User: The target is inositol-1-monophosphatase from Bacillaceae: MNFVHQKYNFAISIGVYQDGIGMVGLIYDVMADELFHAVREKGAFLNEEPLVPVKERPVEEAIIGINARWLIEGRNPYRNPLSALVRDVRGTRSIGSAAIELAYLAADRLDGYISVKLSPWDYAAGLVLLEEVGCRASNFQGDRLSLLEPGTFIAGKPHVHKEIISLYLGEDH

The starting design is a 64-residue minibinder: MDDEEEFIREVTEKALKYAQKQLKEVIDEDDDLEVFLSADDSDGDVIIKEFRRIPAPAPFRFIR

Predicted starting complex, target first:
Amino acid sequence: MNFVHQKYNFAISIGVYQDGIGMVGLIYDVMADELFHAVREKGAFLNEEPLVPVKERPVEEAIIGINARWLIEGRNPYRNPLSALVRDVRGTRSIGSAAIELAYLAADRLDGYISVKLSPWDYAAGLVLLEEVGCRASNFQGDRLSLLEPGTFIAGKPHVHKEIISLYLGEDH
Amino acid sequence: MDDEEEFIREVTEKALKYAQKQLKEVIDEDDDLEVFLSADDSDGDVIIKEFRRIPAPAPFRFIR
Repeated sequence: MNFVHQKYNFAISIGVYQDGIGMVGLIYDVMADELFHAVREKGAFLNEEPLVPVKERPVEEAIIGINARWLIEGRNPYRNPLSALVRDVRGTRSIGSAAIELAYLAADRLDGYISVKLSPWDYAAGLVLLEEVGCRASNFQGDRLSLLEPGTFIAGKPHVHKEIISLYLGEDH
Repeated sequence: MDDEEEFIREVTEKALKYAQKQLKEVIDEDDDLEVFLSADDSDGDVIIKEFRRIPAPAPFRFIR
């Protein structure tokens, strides 16, 4: 008789905003017991340890969080440019939680994160963390995220963010 | 009640209380808050995806 192995793996993501300004961000990886949290202008933390400002990395050396679904079948106008990007970077990761991947970016465990469709519930907390460690986030056109509806999402260290948009995602600039 | 769902809600409530404590240092008590809440697993089996507008400094609560 095989054991039935109960396994659950979830993240809790809480973003608190006032007048569209991110004030508190929390991302809790329950099974790992890792609490990523930030208060606006007071830094970001993993549990009790402060996160340091992220260190820049060239795109060809970058590790990018991206779900493989964006690289394979389906109606995705960005499949080809994202596939080209994946060929050019050092590697990719997929953890299965956008919130946790944004927390990992803030903790300098990733260099960027990309999703063709991401909802405010998934990224609102991460934006607060990323601001405190010096990352950038936007839609694929480099525009500010709306916090109102799902859309394209890219975050990264400043150079990684700028270069990926410029070379792969934007229309002619 | 699903034991997994009750556990998720309980942990979410604790996280909300922690967020509320952090807010007291940075918010204007006269303005509303915009709260984005998500609780899901890596398989997408969840579950809580909410946006709320609440008065500050009202206690955060997970409402079933």

Where does it sit?

Reply: Its first strand pairs with the target backbone from N9 to Y17, while its helix covers a largely nonpolar face including target F10, I12, I14, V24 and V39. Every structure and binding effect here is predicted by computation, not measured.

User: Trial 1 is D28→N + F36→M + E50→I. Binder D28 and E50 make backbone hydrogen bonds to target Q18 and W121; binder F36 lies against target Y17, P120, A124 and L147. Does this disrupt association?

Reply: Yes, predicted association is severely disrupted, and no reliable pose emerges. Losing the aromatic ring may matter, but the three changes cannot be separated.

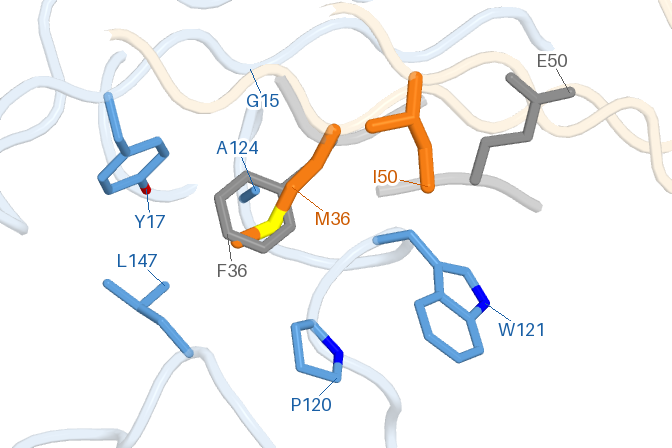
F36→M and E50→I near target Y17, P120 and W121, with old side chains gray, new ones orange and target residues blue. Here and below, any dashes link polar atoms that lie close in one sampled model; the discussion ignores those that don't recur across predictions.

User: Trial 2 is I8→T + E34→L + L37→F. The old residues touch target F10, Y17 and I14, respectively. What would you anticipate?

Reply: A decline in predicted binding. The binder cannot be placed with confidence, so contacts offer no explanation.

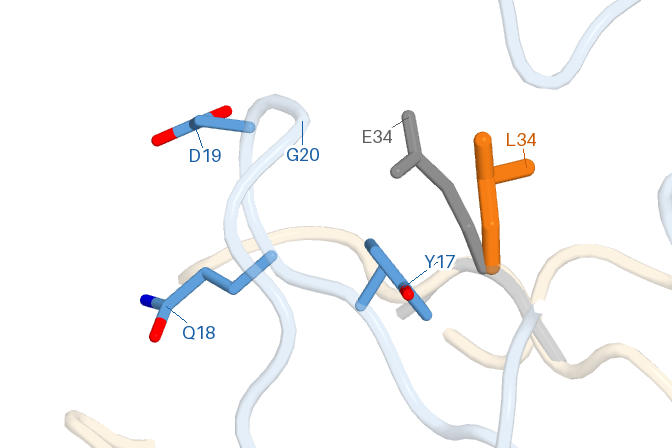
E34→L beside target Y17, Q18, D19 and G20.

User: Trial 3 is E34→Q. Binder E34 pairs with target Y17 and hydrogen-bonds to the target's G20 backbone. Is binding lost?

Reply: No, it is predicted to be preserved. Glutamine keeps both interactions, suggesting that the negative charge is dispensable. The starting design remains the baseline.

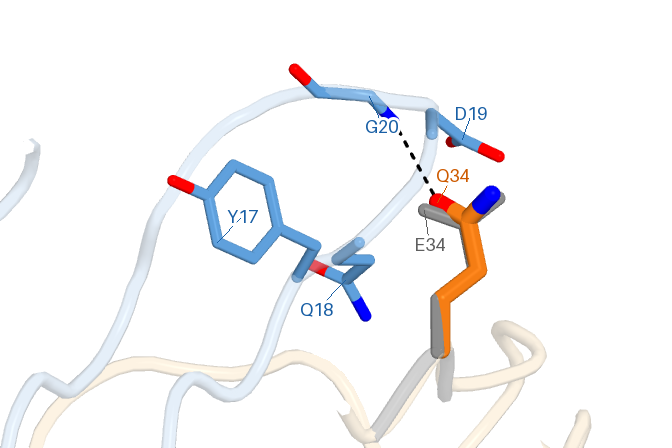
E34→Q beside target Y17 and G20.

User: Trial 4 is V35→Q, at a valine that only grazes target G15 and V16. Keep, cut, or indifferent?

Reply: Cut; modelled binding worsens greatly, with no dependable pose. Valine favors strands and may brace the binder's pairing edge despite making little direct contact.

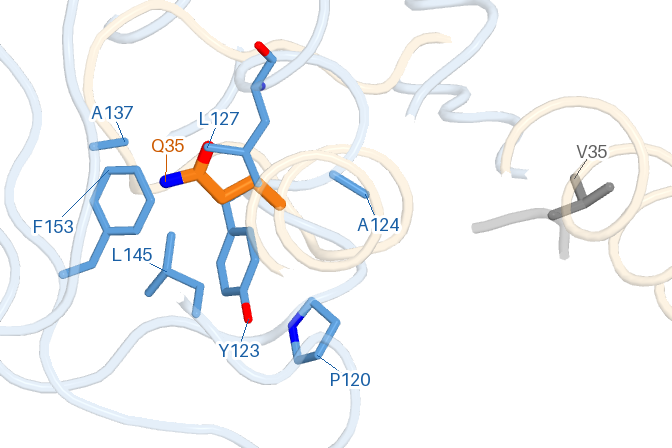
V35→Q laid onto the earlier design's pose, with target P120, Y123, A124 and L127.

User: Trial 5 is E34→A + L37→F + D41→Q. Binder E34 and L37 contact target Y17 and I14, while binder D41 brushes target N9 and F10. Does complementarity improve?

Reply: No, predicted binding worsens and the placement is uncertain. L37→F also appears in trial 2, but neither trial isolates it.

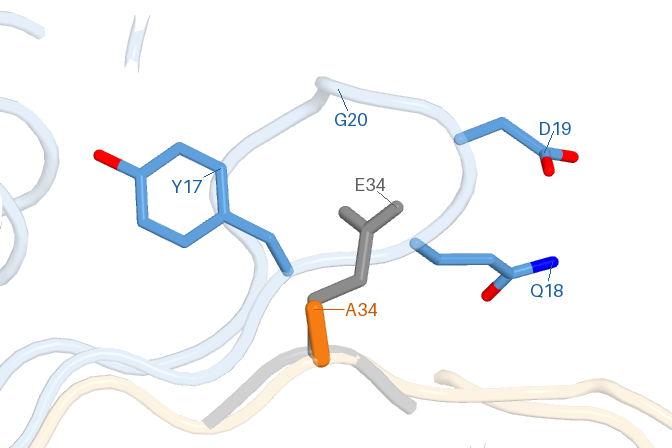
E34→A near target Y17 through G20.

User: Trial 6 is E34→R alone, replacing the glutamate beside target Y17 and G20. Could you help me understand its effect on recognition?

Reply: Recognition is expected to suffer. Arginine is longer and reverses the charge, but without a trustworthy pose the cause in this design stays open.

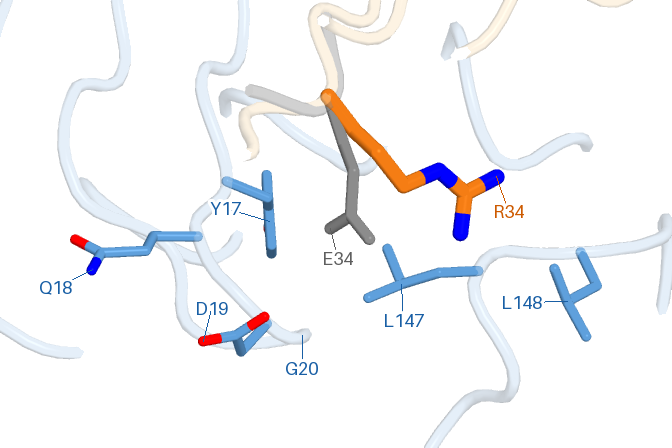
E34→R with target Y17, G20, L147 and L148.

User: Trial 7 is E25→N, at a helix residue that skims target K42. Is association disrupted?

Reply: No, computed association is essentially unaffected. Asparagine finds no lasting partner, so that light contact probably contributes little. The baseline stays.

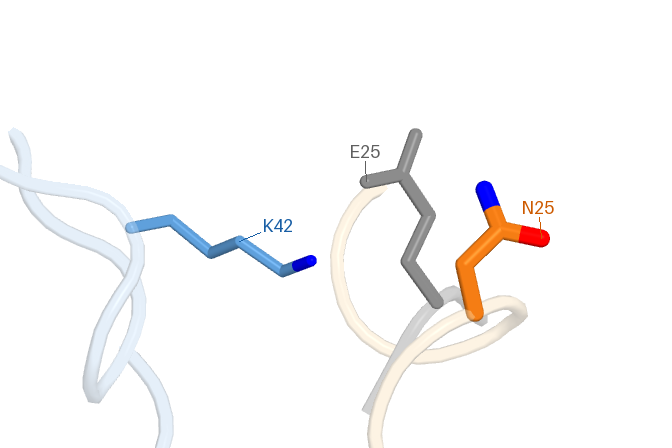
E25→N near target K42.

User: Trial 8 is Q22→L + D41→N. Binder Q22 rests on target V24 and V39, and binder D41 brushes target N9 and F10. What outcome would you expect?

Reply: An improvement in predicted binding, making this the baseline. Leucine keeps both contacts and adds target H37, while asparagine remains peripheral. A nonpolar side chain plausibly suits the two valines better, though neither change is tested alone.

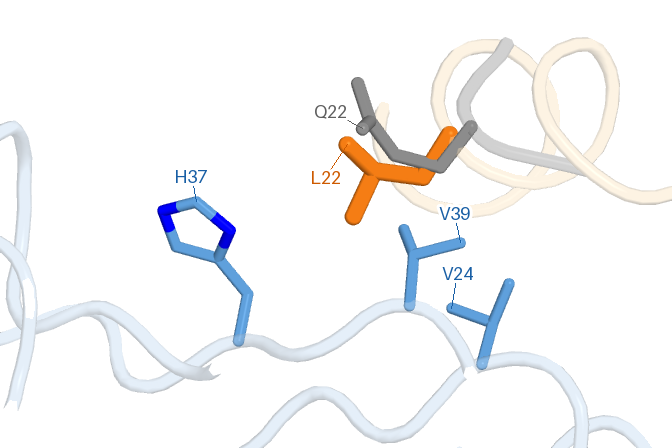
Q22→L among target V24, H37 and V39.

User: Trial 9 is V11→M. This valine sits against target F10, I12 and Y28. Is binding lost?

Reply: No, the prediction is a gain, and the change joins the baseline. Methionine only grazes target I12 and V30, although binder N41 now meets target F10. These contacts do not readily explain the gain.

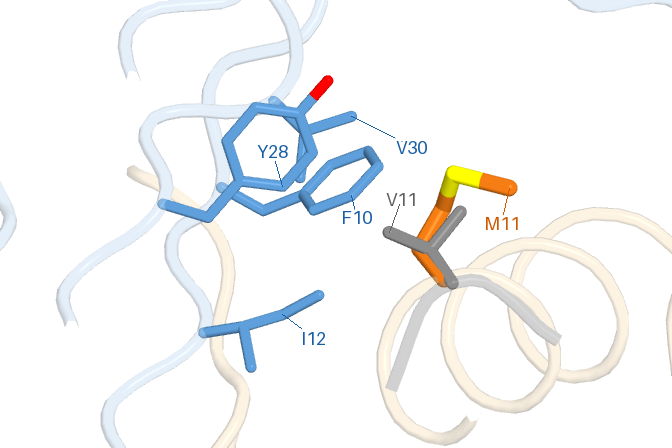
V11→M with target F10, I12, Y28 and V30.

User: Trial 10 is L16→E + D31→A + F36→M + A39→M. In order, the old residues cover target I14, hydrogen-bond to Q18, fill the pocket around P120, and skim A11 and I12. What is your call?

Reply: Cut; predicted binding worsens sharply. Binder E16 nearly loses target I14, and binder M36 loses target W121 and L147, although binder M39 meets target F10 and I12. Charge on a nonpolar face and an underfilled pocket could both contribute.

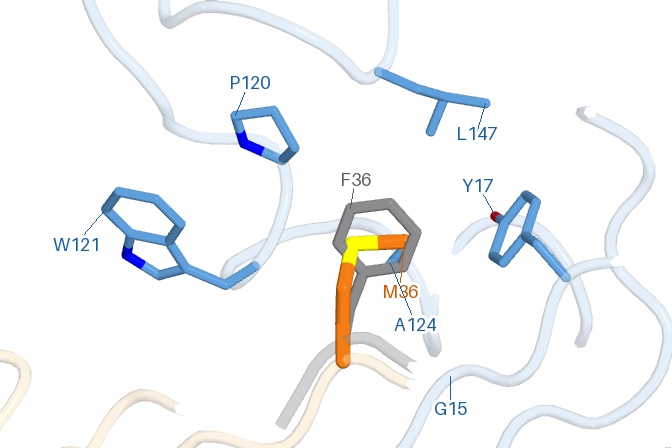
F36→M among target Y17, P120, W121, A124 and L147.

User: Trial 11 is S42→D, where the serine's backbone pairs with target N9. Does it improve the fit?

Reply: No, modelled binding worsens. Aspartate retains the pairing and adds packing against target N9, so the contacts leave the decline unexplained.

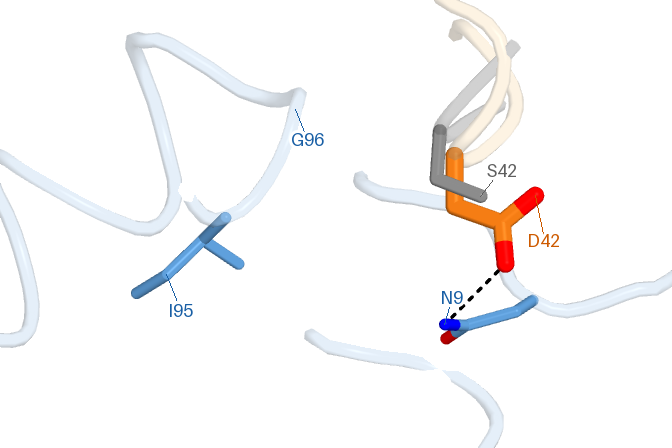
S42→D near target N9, I95 and G96.

User: Trial 12 is D3→K + L22→H + L37→K. The old residues contact target F3, the V24/H37/V39 patch and I14, respectively. How does recognition respond?

Reply: It suffers badly in the prediction. Binder K3 has no stable contact, H22 keeps only target V39, and binder K37 merely brushes target S13, I14 and W121. Replacing two leucines with polar residues probably weakens the nonpolar interface.

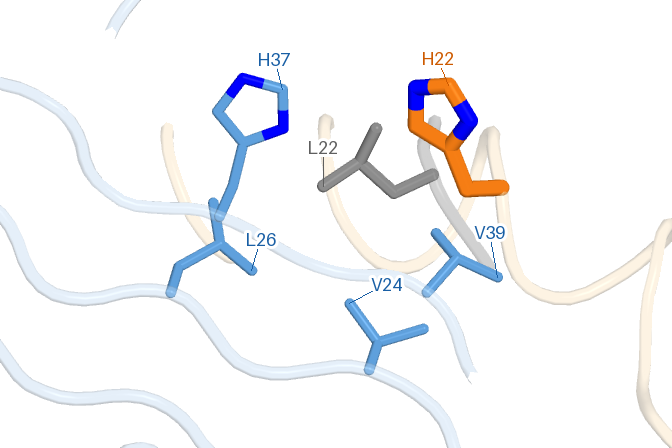
L22→H with target V24, L26, H37 and V39.

User: Trial 13 is E34→M + L37→W + D40→S. Binder E34 and D40 pair with target Y17 and A11, and binder L37 rests on target I14. Does this disrupt association?

Reply: Yes, predicted association falls steeply. Both backbone pairings survive and tryptophan still meets target I14, but methionine loses the packing on target Y17. Tryptophan may be too bulky, though its effect is not isolated.

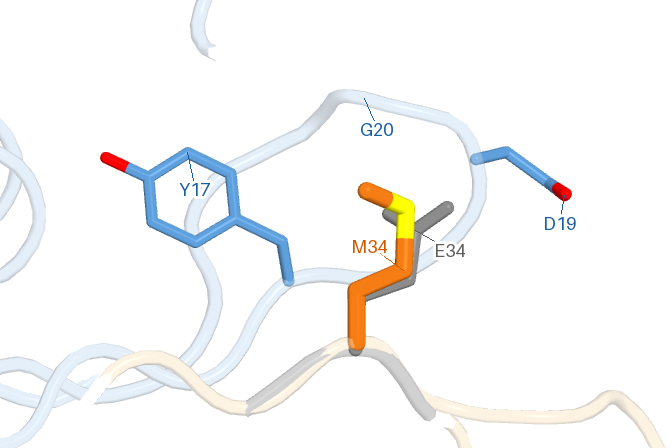
E34→M beside target Y17, D19 and G20.

User: Trial 14 is L22→H alone, at the leucine against target V24, H37 and V39. What do you anticipate?

Reply: A large decline in computed binding. Histidine again holds only target V39, and binder E25 loses target V39 and K42. This change is damaging without its trial 12 companions, probably because a rigid polar ring fits the patch poorly.

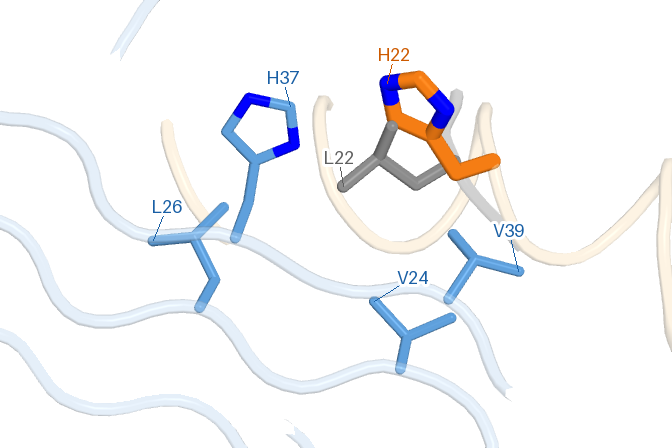
L22→H beside target V24, H37 and V39.

User: Trial 15 is F7→L + L22→F + F36→Y. Binder F7 touches target F3 and V30, while binder L22 covers that same patch and F36 fills the pocket around target P120. Is binding lost?

Reply: Yes, predicted binding declines. Binder L7 loses steady contact, while F22 keeps leucine's partners. Binder Y36 gains a hydrogen bond to the target's L147 backbone but loses target W121. Either loss of packing could be responsible.

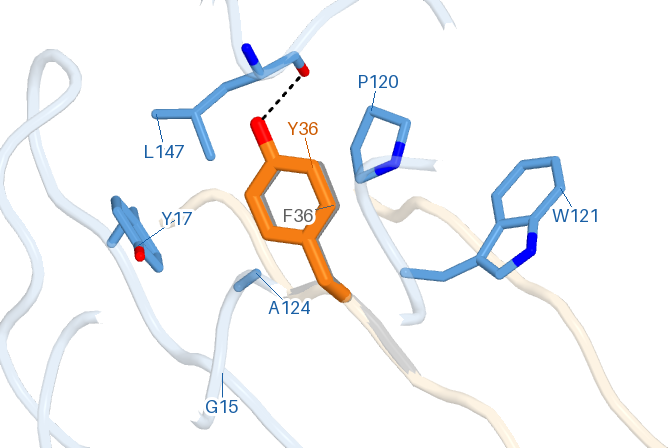
F36→Y among target Y17, P120, W121 and L147.

User: Trial 16 is D32→E, at a loop residue in light contact with target Y17 and Q18. Keep, cut, or indifferent?

Reply: Cut; binding is expected to worsen. Glutamate makes the same light contacts, but binder D28 and D31 lose their backbone hydrogen bonds to target Q18, suggesting that the loop shifts.

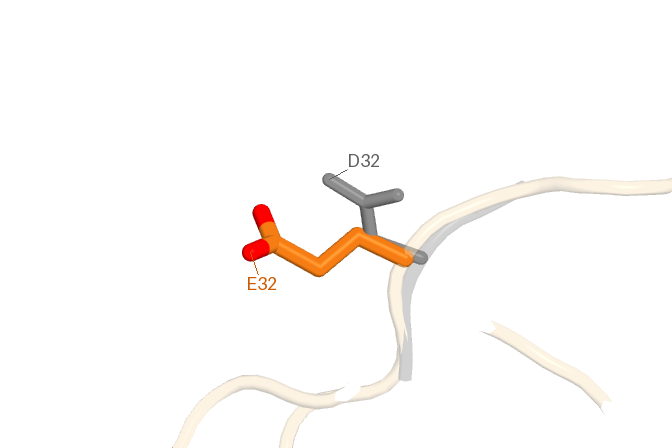
D32→E, with no target residue near enough to draw.

User: Trial 17 is I8→E + T12→V + D31→A + S38→K. The first three contact target F10, I12 and Q18, respectively. The serine pairs with target S13 and hydrogen-bonds to the target's W121 backbone. Does complementarity improve?

Reply: Yes, predicted binding improves, and all four enter the baseline. The first three keep their partners, while binder K38 trades the hydrogen bond to target W121 for a salt bridge with target D122. Charge pairing and a more nonpolar neighbor for target I12 are plausible contributors, neither isolated.

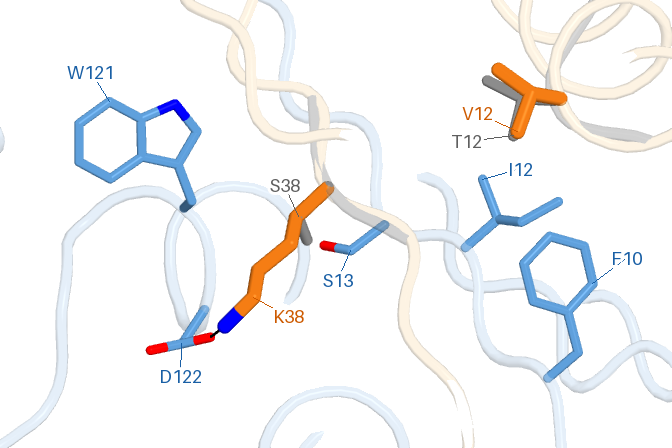
S38→K and T12→V with target F10, I12, S13, W121 and D122.

User: Trial 18 is I27→L + E34→R + D40→Q. Binder I27 has no regular partner, E34 pairs with target Y17, and binder D40 pairs with target A11 close to the like-charged target D122. What happens to recognition?

Reply: Modelled recognition improves, giving a new baseline. Leucine stays unengaged, arginine hydrogen-bonds to the target's L147 backbone, and glutamine bonds to the target's G96 backbone and touches S97. Relieving repulsion may help. Since E34→R alone fares worse in trial 6, it may depend on its surroundings or be carried by the other changes.

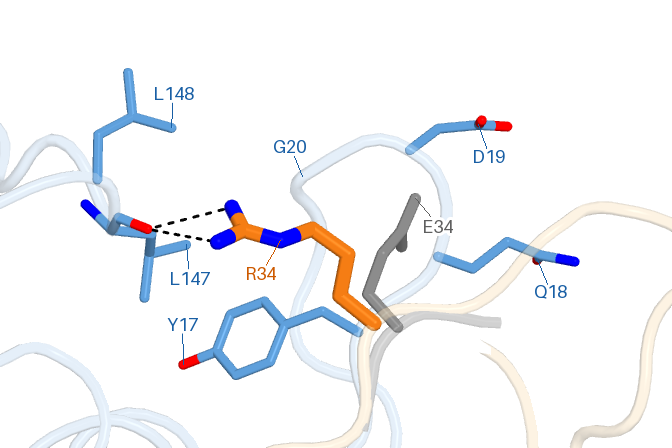
E34→R near target Y17, L147 and L148.

User: Trial 19 is S42→D + K49→V + F51→V. Serine hydrogen-bonds to the backbone of target K7 and N9; the other two lack steady contacts. Is association disrupted?

Reply: Yes, predicted association weakens. Aspartate adds contacts with target N9 but loses K7. Binder V49 grazes target W121, and binder V51 stays unengaged. Together with trial 11, this suggests that aspartate suits the position poorly, though the valines may contribute.

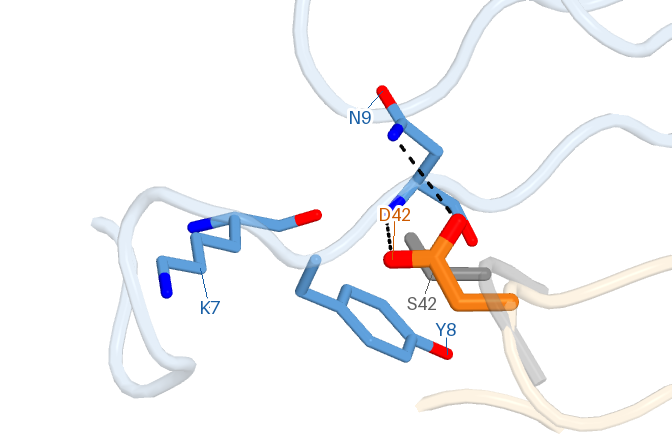
S42→D beside target K7, Y8 and N9.

User: Which design is best overall?

Reply: The trial 18 design, with a confidently modelled interface and far better predicted binding than the start: MDDEEEFEREMVEKALKYAQKLLKEVLDEDADLRVFLKAQNSDGDVIIKEFRRIPAPAPFRFIR

It carries I8→E + V11→M + T12→V + Q22→L + I27→L + D31→A + E34→R + S38→K + D40→Q + D41→N.

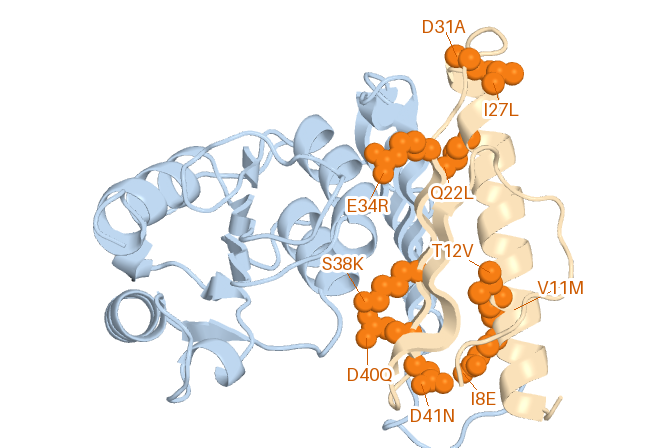
The final complex, with the target pale blue, the binder pale orange and side chains that differ from the start as orange spheres.

User: What does this target want from a binder?

Reply: The predictions favor a paired strand beside a helix with a nonpolar face. Binder positions 34, 36, 38, 40 and 42 supply the backbone pairing. On the helix, methionine at 11, valine at 12 and leucines at 16 and 22 cover the target's sheet; single changes support the choices at 11 and 22.

Along the binder's strand, they favor valine at 35, phenylalanine at 36, leucine at 37 and serine at 42. Near target D122, they favor a positive side chain at binder 38 and a neutral polar one at 40. The evidence for 36, 37, 38 and 40 comes only from combined changes.

They argue against histidine at binder 22, glutamate at 32, glutamine at 35 and aspartate at 42 and, less certainly, against charge at 16 or bulky or charged residues at 37.